Side-chain changes in a minibinder against a NADAR domain protein

The binder covered a surface of loops and helices on a NADAR domain-containing protein from Pseudomonadota, where aromatic side chains lay among polar and charged ones. All structures and outcomes described here came from computation, and none was measured in the lab.

Target sequence: MLITDQPMECHGLDTPERVCFYEQDFYVLSNFSAFKVRWGPYTFDTSEHLYHWRRFFLAGGPICDRICDQIIRSTSAHEAFKLAQTNKSHQVEHWDDLKVDEMREILRLKASQHEYVRRKLLATDDRELVENSWRDDFWGWGPNRDGKNMLGKLWMELRAELRSSPVVVGA

Starting binder, 78 residues: SEEEVKRELLEAYDEITKNFDLTEKQKQYLLSNTKWLQKEEAGEMSVNEKKDYLLHVLWPFVSDEDFEKIAALIDEIM

Predicted structure:
């Protein structure tokens, strides 16, 4: 049975052992959350914008420069996603081999730039972190709750790194 | 003001559920999230972040057309 027509299944699956992040208390872990991320001279409204921008930035060339401009200027993570999917054929070759390392670095940027993100991530203690996304079975749990959950795995990796290397909190 | 935003969130909920065809479970889910946005924990979120949040939780069960119409409605209210 698909979960997409059961809105209570989007949340309420949290347990003492698991955080199913998509909404509410741990929304900050979603790439859709409005935490700006700086990369070089560029500022992105969300990590979702930055992730999709990288797909085309790495390819280069006039067509991809235009796609990058459209993505960074889009007004929502949803529009950034749609732009990326519409233009998928222009993305950098072998993106599937690069995307996990790209996401890892994006999450590191987000956490390093936002004390609130670090605080909420550490507040998950040792619970399993799952992106409860209906649409994505690589980054999230997918429509059948059997996805690879790579986003959750990268967050748990970063959580462990932060605990072993205490961060001096800036203002 | 914080009280004005809390009122506007409930107004947005009422207008969305009045103008778009959601199931009862979808309305309950949206209401739960609208109330969460009124809590102190969400108080650090700006008005624009709260608008984006509402769209985020609606995205799984509305069409792209309705999504854009709801975005415009939220902008009018909030």
């Amino acid at each position: 049975m698909l979960i997409t027509d059961q809105p209570m299944e989007c949340h309420g699956l949290d347990t003492p052992e698991r955080v199913c992040f998509y909404e509410q208390d741990f929304y900050v872990l979603s790439n859709f959350s409005a935490f700006k991320v700086r990369w070089g001279p560029y500022t992105f409204d969300t990590s979702e914008h930055l992730y999709h921008w990288r797909r085309f930035f790495l390819a280069g060339g006039p067509i991809c420069d235009r796609i990058c401009d459209q993505i960074i200027r889009s007004t929502s993570a949803h529009e950034a996603f749609k732009l990326a999917q519409t233009n998928k054929s222009h993305q950098v070759e072998h993106w599937d081999d690069l995307k996990v390392d790209e996401m890892r670095e994006i999450l590191r940027l987000k956490a390093s730039q936002h004390e609130y993100v670090r605080r909420k991530l550490l507040a998950t203690d040792d619970r399993e972190l799952v992106e409860n996304s209906w649409r994505d079975d690589f980054w999230g749990w997918g429509p059948n709750r059997d996805g690879k959950n790579m986003l959750g795995k990268l967050w748990m990796e970063l959580r462990a790194e932060l605990r072993s290397s205490p961060v001096v909190v800036g203002a | 003001s914080e009280e004005e935003v809390k009122r506007e969130l409930l107004e947005a909920y009422d207008e969305i559920t009045k103008n778009f065809d959601l199931t009862e479970k979808q309305k309950q889910y949206l209401l739960s999230n609208t109330k969460w946005l009124q809590k102190e924990e969400a108080g650090e979120m700006s008005v624009n972040e709260k608008k984006d949040y509402l769209l985020h939780v609606l995205w799984p069960f509305v069409s792209d057309e309705d999504f854009e119409k709801i975005a415009a409605l939220i902008d009018e209210i909030m």

The binder met this surface mainly through helices 2 and 3 and the loop between them. Each mutant was made from, and compared with, the current lead, initially the starting design.

Tyr53Arg with Trp59Leu, both in helix 3, was strongly disfavored by the calculation. Tyr53 had rested against target Glu23 and Tyr27, while Trp59 had nestled among target Phe32, His78, Phe81 and Arg135. The mutant could not be placed reliably on the target. Losing both aromatic rings probably removed much of the fit, though their shares could not be separated.

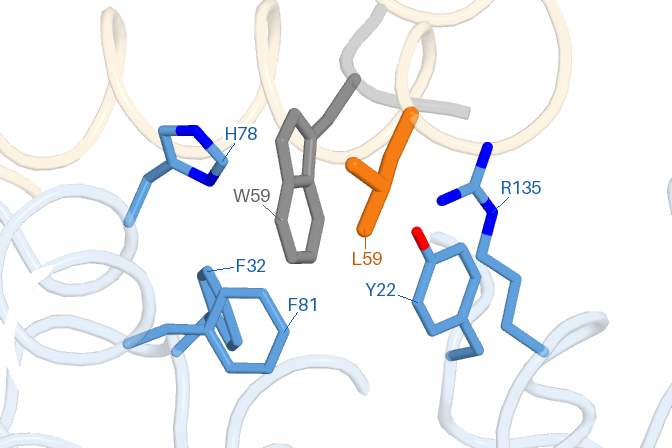
Trp59Leu is shown with the old side chain in gray, the new one in orange, and target residues including Phe32, His78, Phe81 and Arg135 in blue. Here and below, any dashes link polar atoms that lie close in one sampled model; the text counts only contacts that most of the models share.

Tyr53Arg alone lowered predicted affinity. Besides its packing, the tyrosine had hydrogen-bonded to the backbone of target Gln24, and without it there was again no dependable binding geometry. Arginine can donate hydrogen bonds, but its flexible, charged side chain was presumably a poor substitute for a rigid ring.

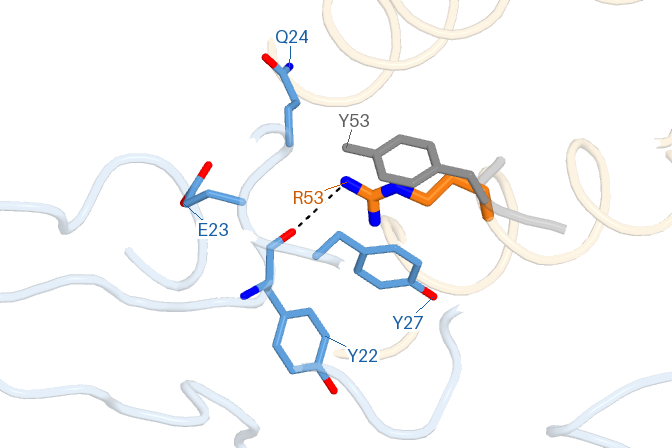
Tyr53Arg is shown beside target Tyr22, Glu23, Gln24 and Tyr27.

Glu44Tyr in the loop and Asp64Asn in helix 4 had a positive predicted effect, and this mutant became the current lead. Glu44 had only grazed target Tyr116, whereas Tyr44 packed against both that ring and target Phe35. Binder position 64 stayed peripheral, trading faint contact with target His78 and Lys82 for faint contact with Arg135. The new aromatic packing seemed a plausible explanation, but neither mutation was tested alone.

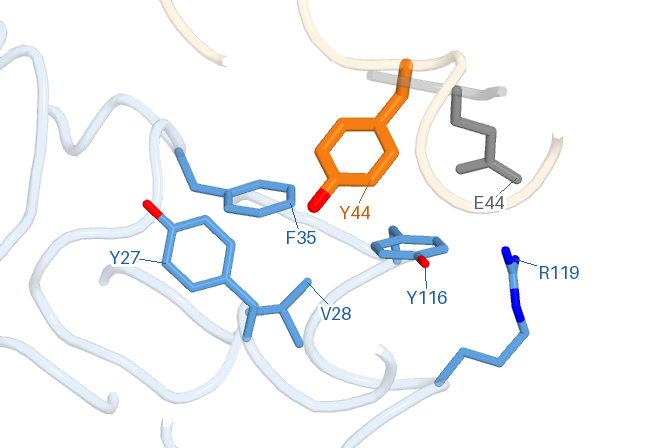
Glu44Tyr is shown near target Val28, Phe35 and Tyr116.

Tyr29Ile in helix 2 and His56Leu in helix 3 made the design less likely to bind, by the model. Ile29 still touched target His11 but no longer reached Glu23. Leu56 kept the packing against target Tyr22, Tyr27 and Phe32, but lost the histidine's hydrogen bond to the Tyr22 backbone. A new bond from binder Asn33 to target Glu23 apparently did not compensate.

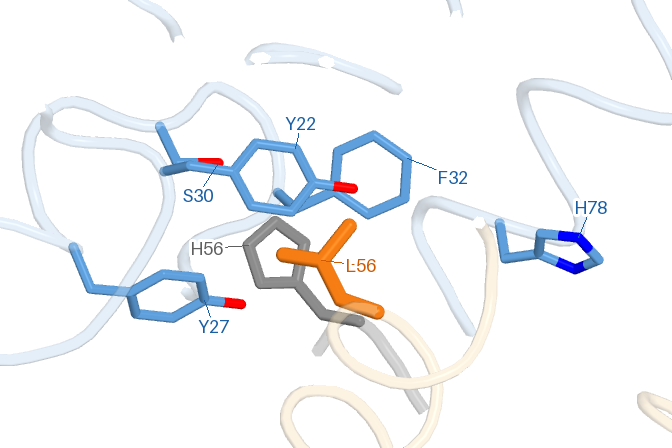
His56Leu is shown among target Tyr22, Tyr27 and Phe32.

With Asn33Ile in helix 2, predicted affinity was much lower. Isoleucine still lay against target Gln24 but could not hydrogen-bond to it as the asparagine had. Binder Ser32 also lost its bond to that glutamine, and binder Pro60 left target Tyr22. Despite new packing on target Met8, the result suggested that Gln24 needed a polar partner here.

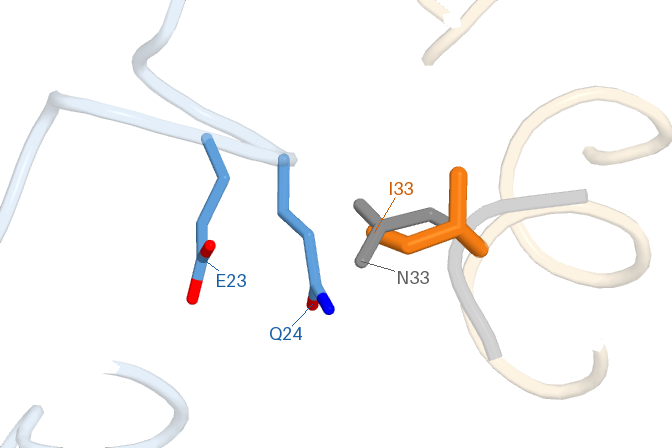
Asn33Ile is shown next to target Glu23 and Gln24.

The calculation disfavored Trp36Leu, also in helix 2. Tryptophan had covered target Gln24 and donated a hydrogen bond to Asp25, and leucine retained only the packing. Binder Ser32 and Asn33 lost their bonds to target Gln24, and binder Met45 came away from target Tyr27, so the large ring may have steadied its neighbors too.

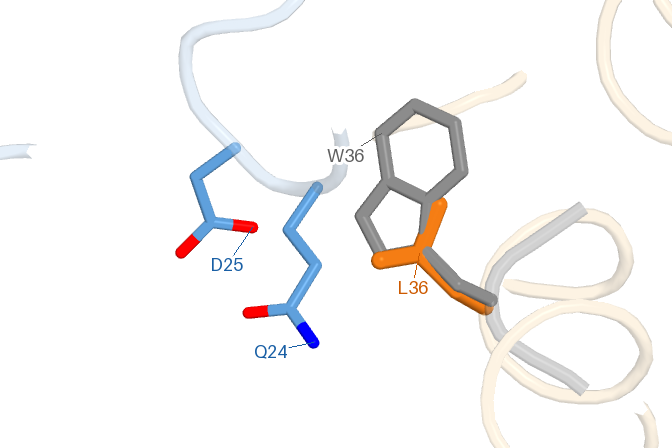
Trp36Leu is shown with target Gln24 and Asp25.

Trp36Ser combined with His56Trp had a strongly negative predicted effect. No convincing bound arrangement emerged. Serine was probably too short to replace the tryptophan across target Gln24 and Asp25, while a tryptophan may have crowded the histidine's place among target Tyr22, Tyr27 and Phe32. Either or both could have been responsible.

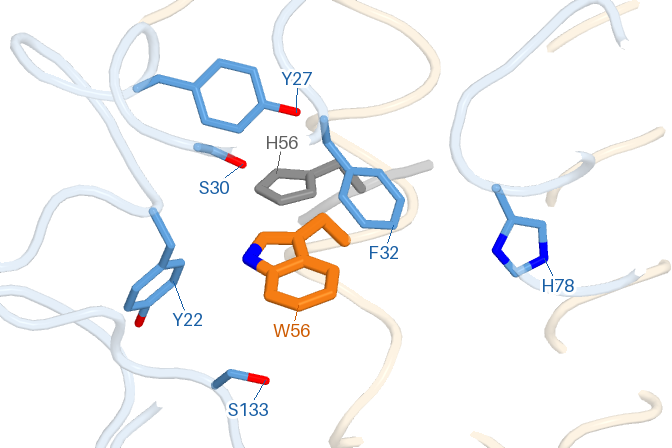
His56Trp is shown amid target Tyr22, Tyr27, Ser30 and Phe32.

The mutant carrying Tyr44Met and Tyr53Asn was far less likely to bind, by the model. Met44 kept target Tyr116 but lost Phe35. Asn53 kept target Tyr27 but lost Glu23 and the bond to the Gln24 backbone. Binder Ser32 and Asn33 also released target Gln24, while binder Val57 and Phe61 picked up target His11, suggesting that the interface shifted without the two rings.

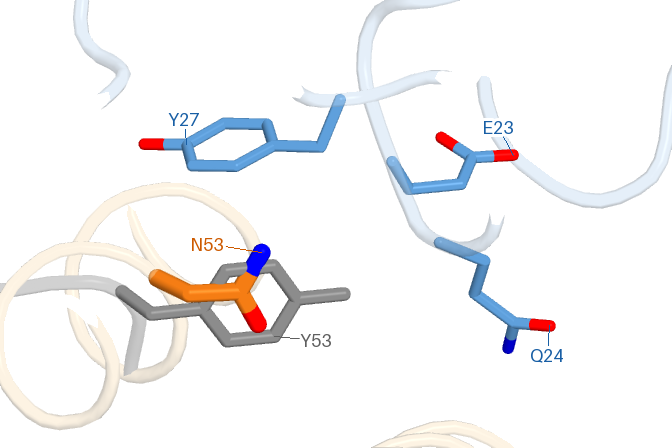
Tyr53Asn is shown facing target Glu23, Gln24 and Tyr27.

His56Lys gave lower predicted affinity. Lysine still lay among target Tyr22, Tyr27 and Phe32, but its side chain hydrogen-bonded to target Ser30 instead of the Tyr22 backbone. A flexible, charged chain may have suited this aromatic recess less well than the compact histidine ring.

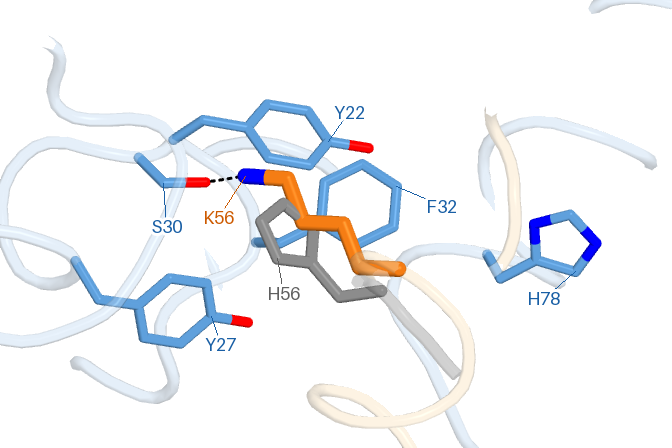
His56Lys is shown with target Tyr22, Tyr27, Ser30 and Phe32.

Leu55Trp and Pro60Phe, both in helix 3, were together disfavored by the calculation. Trp55 settled against target His78, which leucine had only brushed. Phe60 kept the proline's contacts with target Tyr22 and Trp134 and added Met8, His11 and Asn132. However, binder Trp59 lost target Phe32 and binder Tyr44 lost target Tyr116, so the added bulk may have displaced more useful packing.

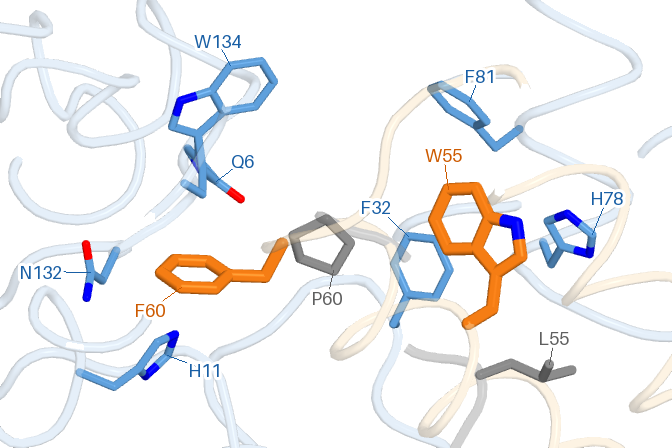
Pro60Phe and Leu55Trp are shown near target His11, His78, Asn132 and Trp134.

For Tyr53Met, the predicted effect was negative. Methionine preserved the contact with target Tyr27 but gave up Glu23 and the bond to the Gln24 backbone. Hydrogen bonds from binder Asn33 to target Gln24 and from binder His56 to the target Tyr22 backbone also disappeared. Hydrophobicity alone seemed insufficient where tyrosine supplied both a ring and a hydroxyl.

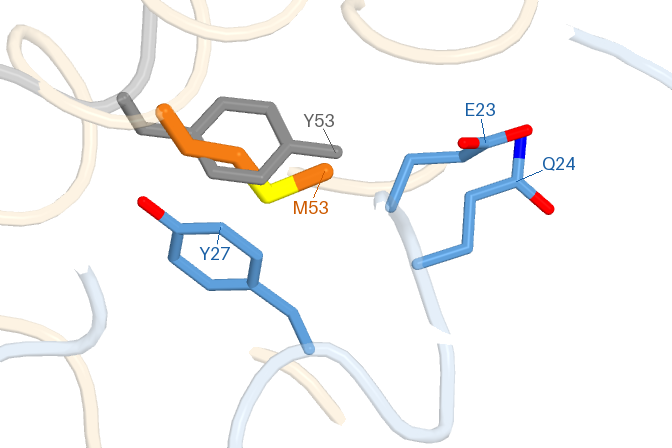
Tyr53Met is shown beside target Glu23, Gln24 and Tyr27.

Ser32Glu with Trp36Tyr, both in helix 2, left predicted affinity about the same, and the current lead was kept. Glu32 lost the serine's bond to target Gln24 and only skimmed target His11. Tyr36 lay across target Gln24 and Asp25, bonding to the Gln24 backbone in place of Asp25. Another polar aromatic thus seemed acceptable, although the two mutations could have offset each other.

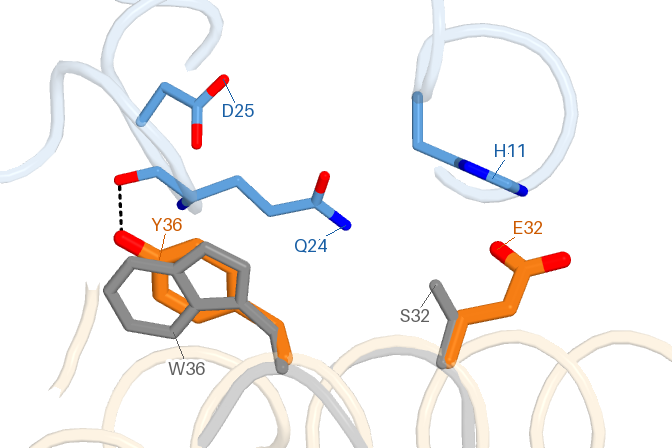
Trp36Tyr and Ser32Glu are shown with target His11, Gln24 and Asp25.

Trp36Asn plus Tyr44Glu was heavily disfavored by the calculation, which found no trustworthy placement for the binder. The pair removed one ring from target Gln24 and Asp25 and another from target Phe35 and Tyr116. The starting design had docked with Glu44, so that residue alone seemed unlikely to explain the whole loss.

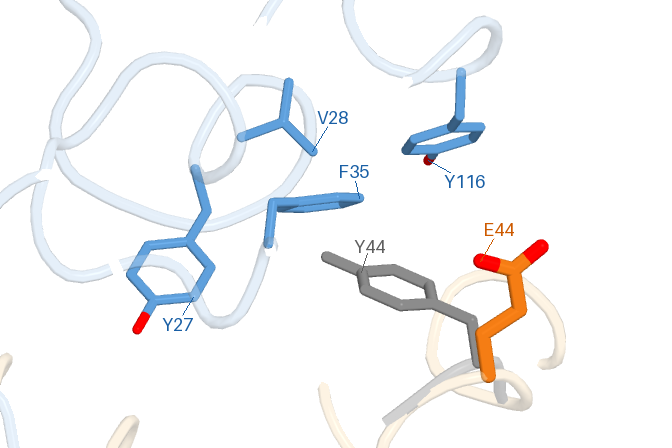
Tyr44Glu is shown overlaid on the current lead's pose, near target Val28, Phe35 and Tyr116.

Asp52Leu in helix 3 gave much higher predicted affinity and was carried forward in the current lead. Both side chains made only glancing contact with target Thr75 and Ser76, and the one gain elsewhere was binder Trp36 packing against target Asp25. The contacts did not explain so large an effect. One possibility was that leucine avoided the cost of partly shielding a carboxylate from water.

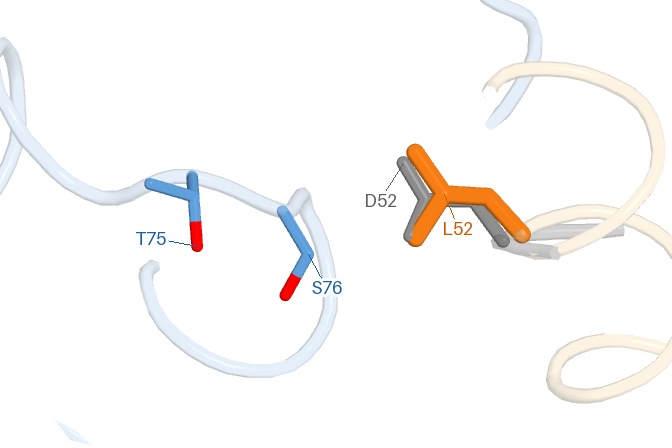
Asp52Leu is shown next to target Thr75 and Ser76.

His56Tyr was less likely to bind, by the model. Tyrosine retained the hydrogen bonds with target Tyr22 and the surrounding aromatic packing, and added a bond to target Ser30. Binder Pro60, however, lost its contact with target Tyr22. The larger ring may have disturbed the local fit, and, as with lysine, reaching Ser30 brought no net benefit.

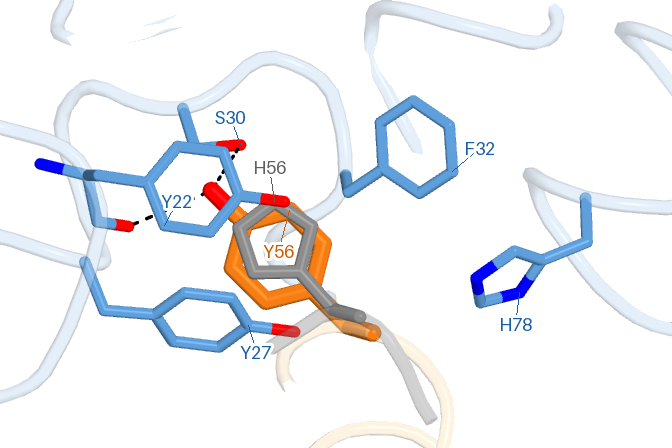
His56Tyr is shown among target Tyr22, Tyr27, Ser30 and Phe32.

Trp59Leu together with Phe67Lys in helix 4 had a large negative predicted effect. Both original rings had leaned on target His78, with Trp59 also reaching target Phe32, Phe81 and Arg135, and the mutant had no well-defined position on the target. Both mutants containing Trp59Leu fared very poorly, which hinted that the tryptophan mattered, but neither isolated it.

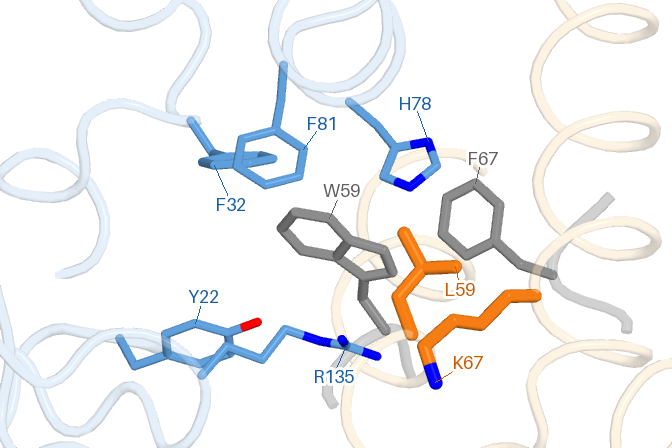
Trp59Leu and Phe67Lys are shown overlaid on the current lead's pose, near target Phe32, His78, Phe81 and Arg135.

Glu49Asp in helix 3 and Asn64Asp were favored by the calculation, and this mutant became the current lead. Asp49 sat against target Ala34 as the glutamate had, and binder position 64, now back to its starting residue, had no persistent target contact in either form. Binder Leu52 gained packing against target Ser76. This might have reflected closer seating of helix 3, but could not be assigned to either mutation.

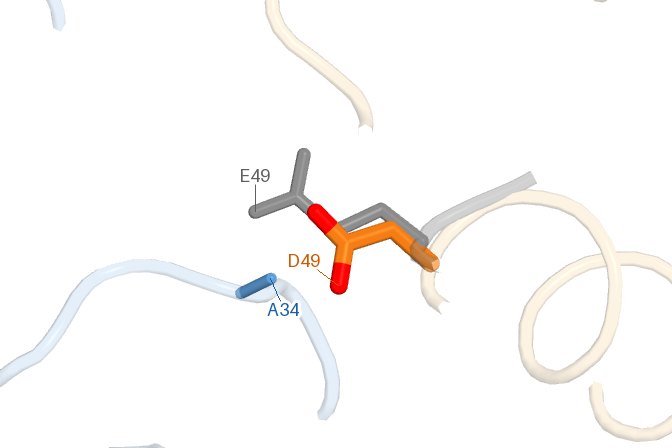
Glu49Asp is shown beside target Ala34.

That mutant was the best of the series, with much higher predicted affinity than the start and a confidently modelled interface. Its net changes were Glu44Tyr, Glu49Asp and Asp52Leu.

Final binder: SEEEVKRELLEAYDEITKNFDLTEKQKQYLLSNTKWLQKEEAGYMSVNDKKLYLLHVLWPFVSDEDFEKIAALIDEIM

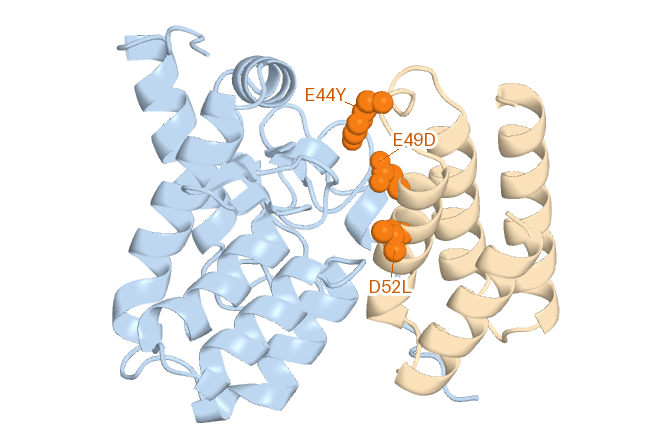
The final complex is shown with the target in pale blue, the binder in pale orange, and side chains that differ from the start as orange spheres.

Overall, the predictions favored a binder with an aromatic face on helix 3. Tyr53 supplied a ring against target Tyr27 and a hydroxyl for the Gln24 backbone. His56 fitted among target Tyr22, Tyr27 and Phe32, where every mutant replacing this compact polar ring fared worse. Trp59 filled the patch around target Phe32, His78 and Phe81, with binder Pro60 and Phe67 nearby. On helix 2, the calculation preferred a hydrogen-bonding Asn33 for target Gln24 and a polar aromatic at binder position 36 over target Gln24 and Asp25.

Around that core, the model favored leucine over aspartate at binder position 52. Binder Tyr44, facing target Phe35 and Tyr116, and binder Asp49, facing target Ala34, were supported only by paired mutations. The predictions argued against replacing the interface rings with small or flexible side chains, giving target Gln24 purely hydrophobic partners, or enlarging binder positions 55 and 60 together.